How does a small protein grip a site made mostly of loops, where positively charged arginines lie beside aromatic rings, a proline and exposed backbone? Polar groups that give up water need new partners, while nonpolar surfaces need a close fit. Bacterial ribonuclease Z poses this problem to a 73-residue minibinder.

Target: MDVIICLDDKNGMIFNHRRQSRDRAVIADILNCLNGKRLLINSFSESLFKNTEENITIEGNPLAKATEEDVCFIENFALLPYIERIDRLIVYRWNRIYPADRYLDISLDCNWKMISTTEISGYSHEKITKEIYTR

Starting binder: DEDEDEDEDEDSIEGLLRSLRRLARRGRYGPRFIRIYRDLRLYALLSPDFRKQFLAVVAPYPPAIARAVLLAQ

Computed backbone of the complex, before any changes:
Amino acid sequence: MDVIICLDDKNGMIFNHRRQSRDRAVIADILNCLNGKRLLINSFSESLFKNTEENITIEGNPLAKATEEDVCFIENFALLPYIERIDRLIVYRWNRIYPADRYLDISLDCNWKMISTTEISGYSHEKITKEIYTR
Amino acid sequence: DEDEDEDEDEDSIEGLLRSLRRLARRGRYGPRFIRIYRDLRLYALLSPDFRKQFLAVVAPYPPAIARAVLLAQ
């Protein structure tokens, strides 16, 4: 499966049941890159995608339910238990530091190779950095 | 600074900062301002790196904020 996450500068993901940021430029980029693949999210992320016609599936644990051909957007789950099933990691970096009580629990330095980096002009942030990692 | 995004701002920390800044600039220190201010102040106490961003938003308005907090009690 492919997994999409958003990170602050310390690899933080979320704080006190609230996401660090949201940006419609990131959502549009996610949807434009699905290429007909199913996108799995949980209910926490549902409001980010509510006006879309893309193939979106709500699961309590998207990482547990995803098939090989699926894409997951994850804001509030640990990735380490599922690391052997993750083929690509797509990272959107806010380029700021936010409060966090959940952090990315896998290391991108050891077993992952960055194969793409681009910048997106955001609404919440002037520059959002998109990175794609593979093994 | 999109007006259509105001209700969605509260589901993110960055959005709360934007809403607080917008309300303060417009002089709107009602119950929504106080609720957002209290949440962000707590986050600033718990996260030193975030504190700088919070203070940058509130520093221009200390007398108005102090008055609004007192009136909300």

All structures and binding changes here are computed predictions, with nothing measured at the bench.

At the start, the binder's acidic leading loop and first helix lie along target residues R18 to R22. Its second helix meets target F15 and R18, and its third meets target I97 and P99. Each round is compared with the reference, the best design so far, and edits carry forward only if they improve on it.

Problem: In your view, is E14I+L46F a gain or a loss for predicted binding?

Solution: Seemingly a large loss. In the reference, binder E14 in helix 1 packs against target S21 and Y98, while binder L46 in helix 2 touches target F15. The variant cannot be placed reliably, and either the branched isoleucine or the bulkier ring could be responsible.

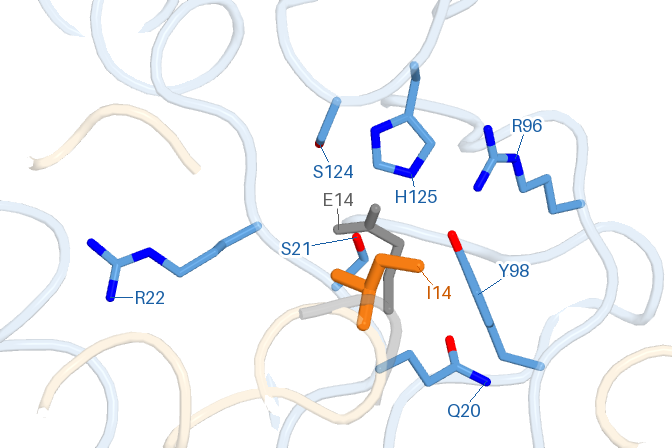
E14I near target Q20, S21 and Y98, with the old side chain gray, the new one orange and target residues blue. These views use one predicted model apiece and draw its polar contacts as dashes; only those that persist from model to model count as bonds in the text.

Problem: Is it true that I13H+S47M would leave modelled binding unaffected?

Solution: No, it is predicted to drop sharply, leaving no dependable arrangement. Binder I13 normally nestles among target F15, R18, Q20 and P99, and binder loop residue S47 also touches that proline. Polar histidine may suit this niche poorly, though methionine could contribute.

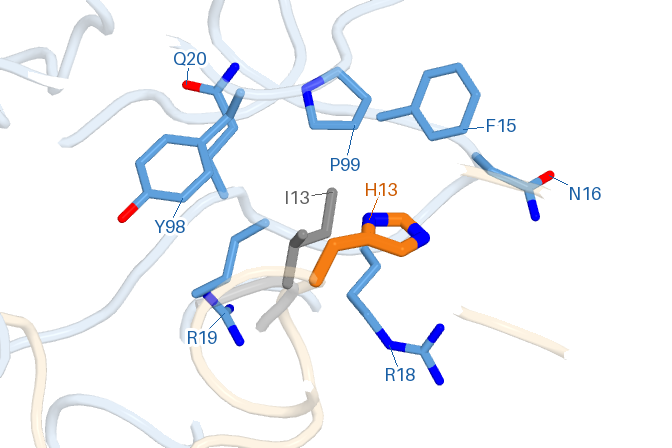
I13H overlaid on the reference pose, among target F15, Q20 and P99.

Problem: Is I13H+D49E predicted to be the better binder?

Solution: No, predicted far worse, with its placement uncertain. Binder D49 in helix 3 ordinarily pairs with target K10 and touches target I97. Glutamate preserves the charge, so suspicion falls on the recurring histidine.

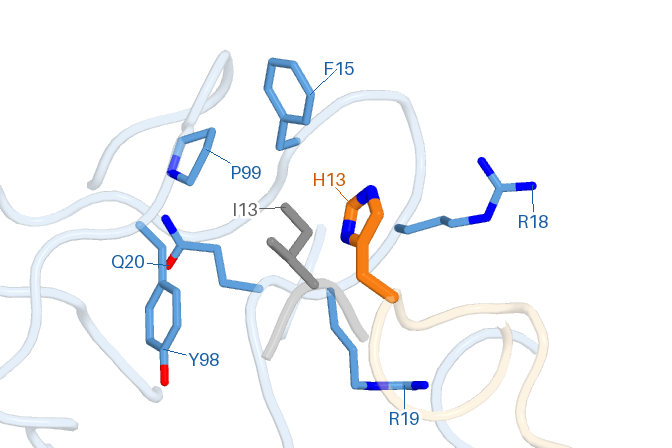
I13H beside target F15, R18 and P99.

Problem: What does E10Q+E14N do to computed binding?

Solution: Nothing notable; the prediction holds steady and the reference stays. Both binder positions keep their backbone hydrogen bonds, to target R18 and Q20 respectively. Binder N14 also retains its packing and adds hydrogen bonds to target S21 and R96, so neutral amides appear adequate here.

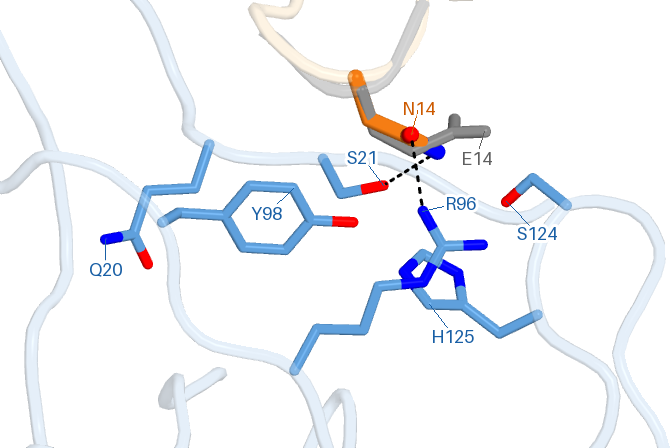
E14N with target S21, R96 and Y98.

Problem: True or false: D11Q+R18Y would boost predicted affinity?

Solution: False; modelled affinity goes down. Binder loop position 11 trades salt bridges to target R19 and R22, and a backbone hydrogen bond to the former, for hydrogen bonds to target R22 and S47. In helix 1, binder position 18 loses a glancing contact with target S124. Either edit could carry the cost.

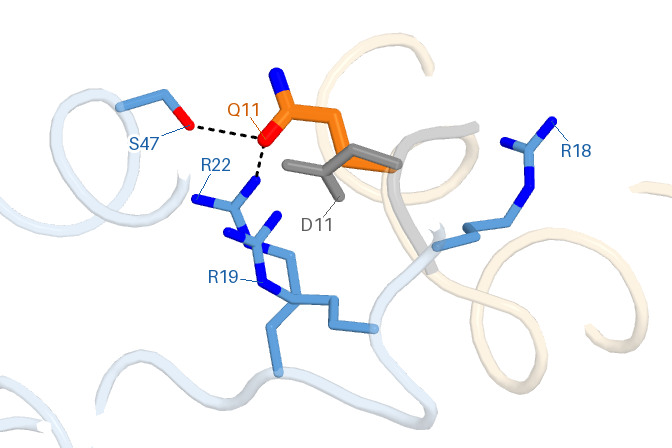
D11Q near target R19, R22 and S47.

Problem: May I ask whether S12L+F50L reduces the binder's expected hold?

Solution: Yes, the predicted hold is greatly reduced, and no trustworthy complex emerges. In the reference, binder S12 fits against target R19 and S21 just before helix 1, and binder F50 in helix 3 rests on target P99. Leucine might crowd the first site or fit the second poorly.

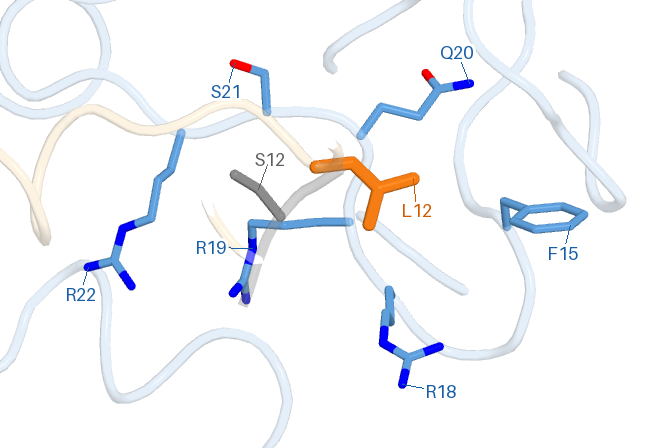
S12L beside target R19, Q20 and S21.

Problem: Would you call L46H+Q53R a predicted gain or loss?

Solution: Seemingly a gain, and both edits enter the reference. Binder H46 still lies against target F15. Binder R53 in helix 3 gives up a hydrogen bond to the target I97 backbone and approaches the like charge of target R96, which hardly explains an improvement. The benefit may be indirect: binder E14 gains a salt bridge to target R96 and a hydrogen bond to target Y98, while binder I13 exchanges target F15 for Y98.

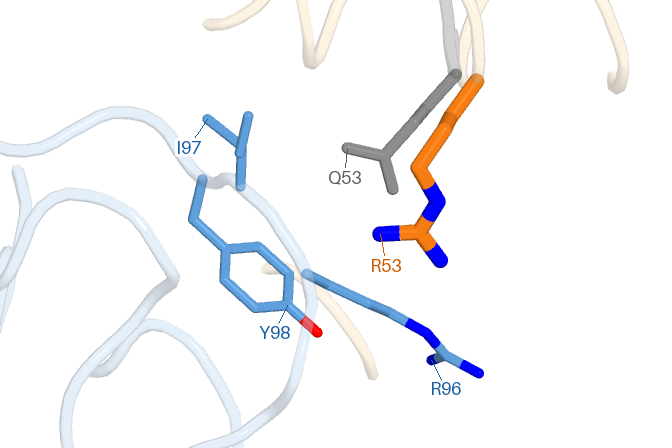
Q53R with target R96, I97 and Y98.

Problem: Is it true that E8R+Y43L would leave predicted binding unchanged?

Solution: No, binding is expected to drop. Binder R8 brings positive charge near target R22 and K50, despite gaining a hydrogen bond to the target S47 backbone. In helix 2, binder L43 keeps target F15 but loses tyrosine's contacts with target P99 and R18, including a hydrogen bond. Binder D39 also loses its salt bridge to target R18. Repulsion and lost pairing may both matter.

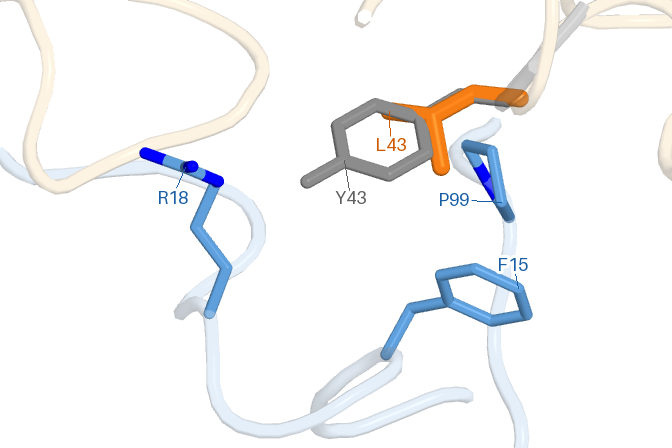
Y43L near target F15, R18 and P99.

Problem: Is I13H+H46M predicted to bind better?

Solution: No, predicted much worse, without a credible docking position. Methionine replaces the ring facing target F15, but I13H has now fared badly with three different companions. That suggests the niche between target Q20 and P99 prefers isoleucine's nonpolar shape.

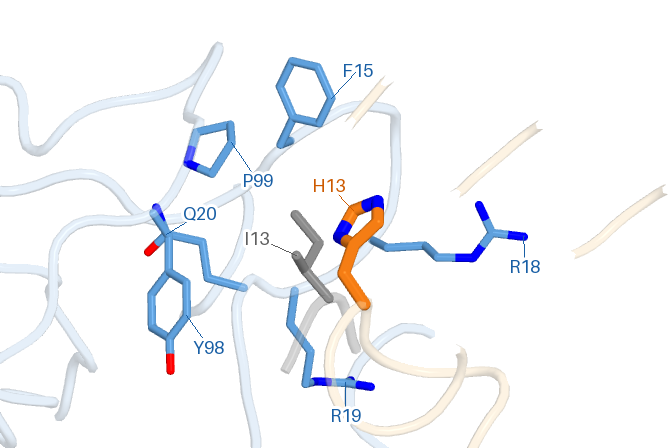
I13H amid target Q20, Y98 and P99.

Problem: What does E8A+S12A do to modelled binding?

Solution: It weakens predicted binding severely, leaving the geometry unresolved. Binder E8 ordinarily leans on target R22, and binder S12 on target R19 and S21. Alanine removes the acid from one and the hydroxyl from the other, so added bulk cannot explain this loss.

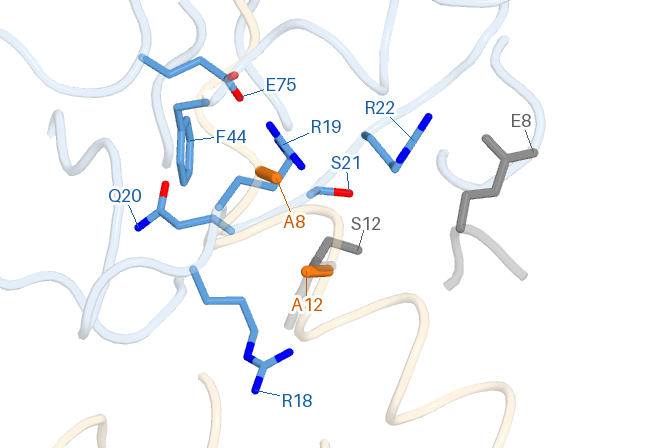
E8A+S12A overlaid on the reference pose, near target R19, S21 and R22.

Problem: True or false: F50L+A66G would raise computed affinity?

Solution: True, predicted affinity goes up, and the reference takes both edits. Binder L50 still covers target P99, while position 66 in helix 4 has no lasting target contact before or after. Binder I13 regains target F15, and binder Y43 leaves target P99 to hydrogen-bond with target N16, although binder D49 loses its bridge to target K10. Subtle repacking may explain the gain, but neither edit is isolated. S12L now looks the likelier culprit in S12L+F50L.

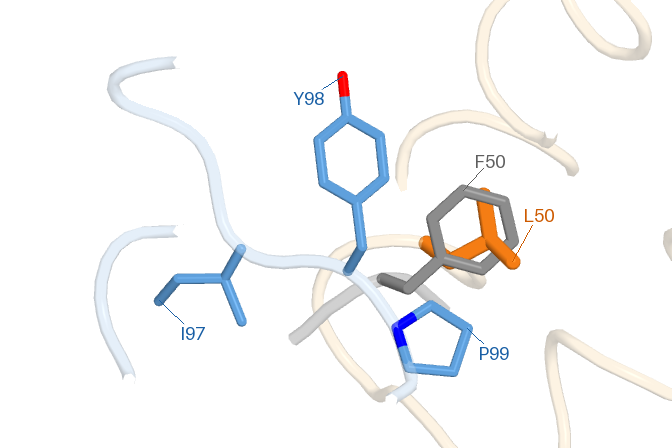
F50L beside target I97, Y98 and P99.

Problem: Does E14D+I65V reduce how well the binder is expected to hold on?

Solution: Yes, the modelled hold is reduced. Binder D14 hydrogen-bonds to target S21 and Y98 but loses target R96, which both glutamate and the earlier asparagine can engage. Packing also disappears between binder I13 and target Y98, and between binder D49 and target I97. Binder position 65 in helix 4 stays off the interface, making E14D the more plausible cause.

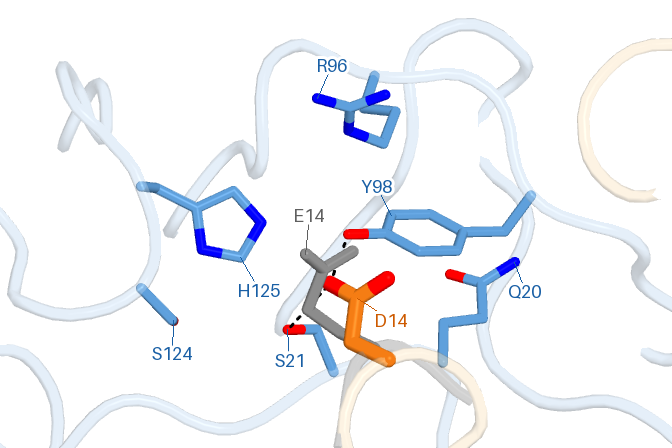
E14D with target S21, R96 and Y98.

Problem: Is D11E+L16E a gain or a loss for predicted binding, would you say?

Solution: Seemingly a loss. Binder E11 keeps the salt bridges to target R19 and R22, but binder position 16 in helix 1 stops packing against target R18. Binder E14 also loses its bridge to target R96. An acid need not pair with a nearby arginine, and leucine may serve better by covering its hydrocarbon stem.

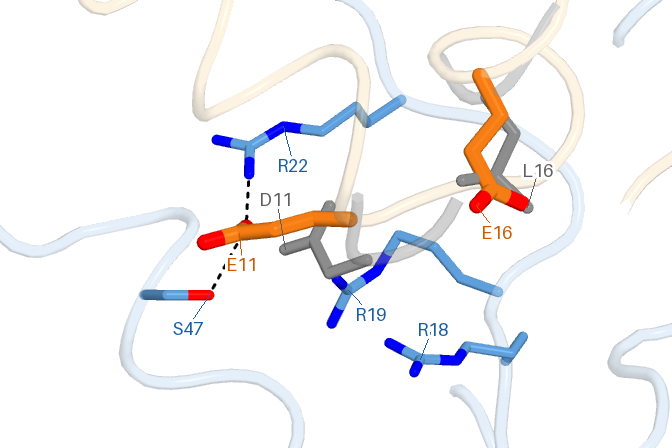
D11E+L16E near target R18, R19 and R22.

Problem: Is it true that D9S+L42F would leave computed binding unaffected?

Solution: Yes, essentially unaffected in the prediction, so neither edit is kept. Binder S9 in the loop newly touches target R22, and binder F42 in helix 2 reaches target F15. However, binder I13 loses that same ring and binder Y43 loses target N16, so gains and losses may cancel.

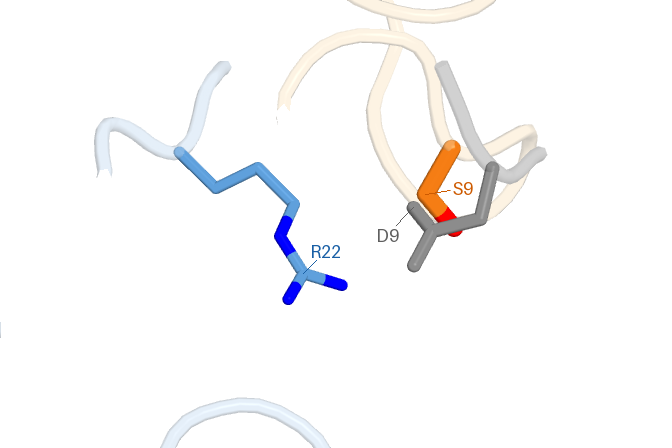
D9S beside target R22.

Problem: Is S12T+E14P predicted to be the stronger binder?

Solution: No, predicted far weaker, with no convincing bound structure. Binder E14 normally shares a backbone hydrogen bond with target Q20, and proline has neither an amide hydrogen to donate nor a charge for target R96. Threonine also adds a branch beside target R19 and S21. Either could disrupt the fit.

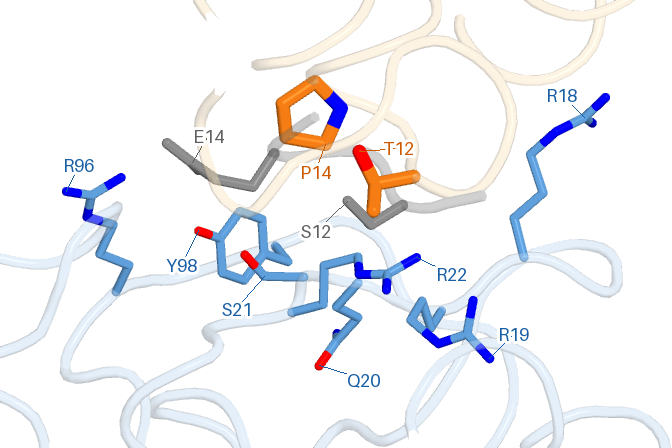
S12T+E14P with target R19, Q20, S21 and R96.

Problem: What is S12W+R18M expected to do to binding?

Solution: It greatly weakens modelled binding, and the binder's position becomes uncertain. Methionine cannot reproduce the reference's hydrogen bond from binder R18 to target S124. Still, every replacement of binder S12 has accompanied a large loss, suggesting that serine's size and hydroxyl together suit the spot by target R19 and S21.

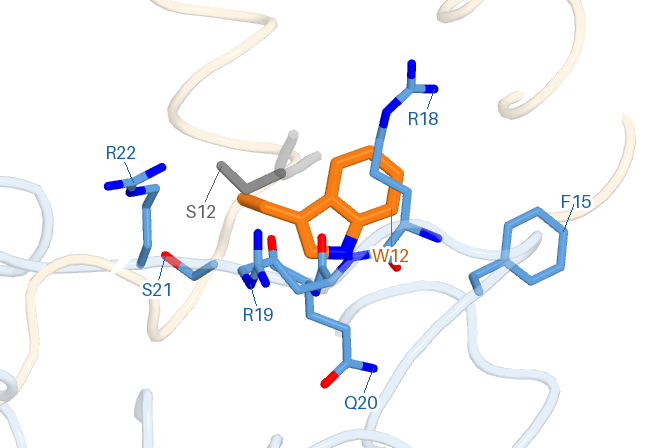
S12W overlaid on the reference pose, beside target R19, Q20 and S21.

Problem: True or false: D9Q+D11L would increase predicted affinity?

Solution: False; computed affinity stays level, and the reference stands. Binder position 9 remains without a steady partner. Binder L11 loses its salt bridges but keeps the backbone hydrogen bond to target R19 and packs against target R22 and S47. Charge here seems dispensable, perhaps because binder E4 now pairs with target R22.

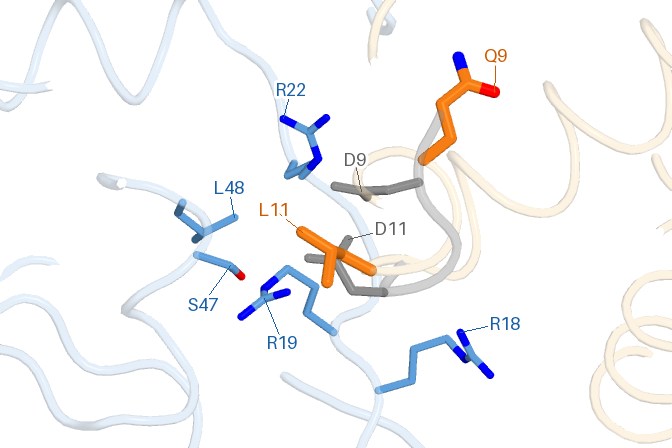
D9Q+D11L near target R19, R22 and S47.

Problem: If I may ask, does E6N+D11E loosen the modelled hold?

Solution: No, the predicted hold is about the same, and the edits are set aside. Binder loop position 6 has no regular target contact either way, and binder E11 retains the bridges to target R19 and R22 while losing its backbone hydrogen bond. This tolerance points to L16E as the liability in D11E+L16E.

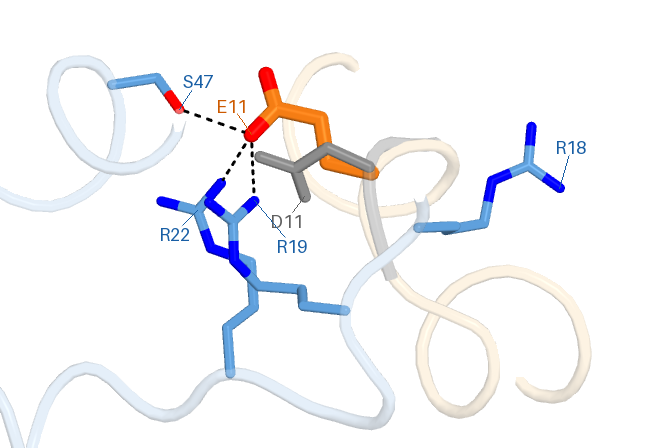
D11E with target R19, R22 and S47.

The best design overall carries L46H+F50L+Q53R+A66G. It is predicted to bind far better than the start, with a confidently modelled interface.

Final binder: DEDEDEDEDEDSIEGLLRSLRRLARRGRYGPRFIRIYRDLRLYALHSPDLRKRFLAVVAPYPPAIGRAVLLAQ

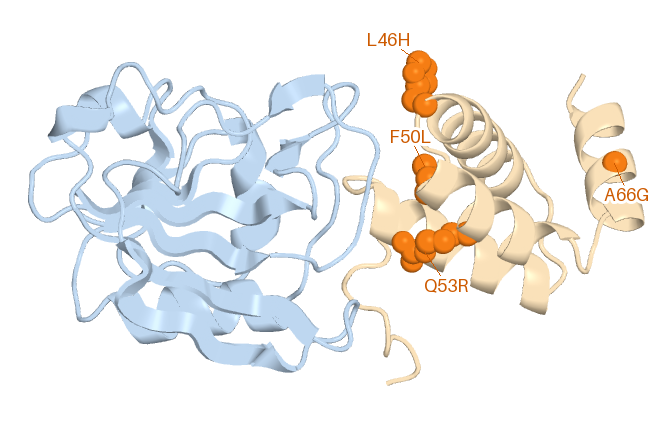
The whole final complex, with the target pale blue, the binder pale orange and side chains that differ from the start as orange spheres.

What, then, does this target want? The predictions favor an anchor at binder positions 12 to 14, whose backbone pairs with target R19 and Q20: a small serine, a nonpolar isoleucine among target F15, Y98 and P99, and a polar residue that engages target R96, such as glutamate. Around target R18, they favor binder L16 for packing, D39 for charge and Y43 for its ring and hydroxyl. Binder H46 and L50 cover target F15 and P99, though their benefits are seen only alongside binder R53 and G66, respectively.

Binder positions 9 to 11 are more forgiving. With the caution that every edit comes paired, the predictions argue against replacing binder S12, and against histidine at 13, isoleucine, proline or aspartate at 14, glutamate at 16, leucine at 43, and positive charge at 8 facing target R22 and K50.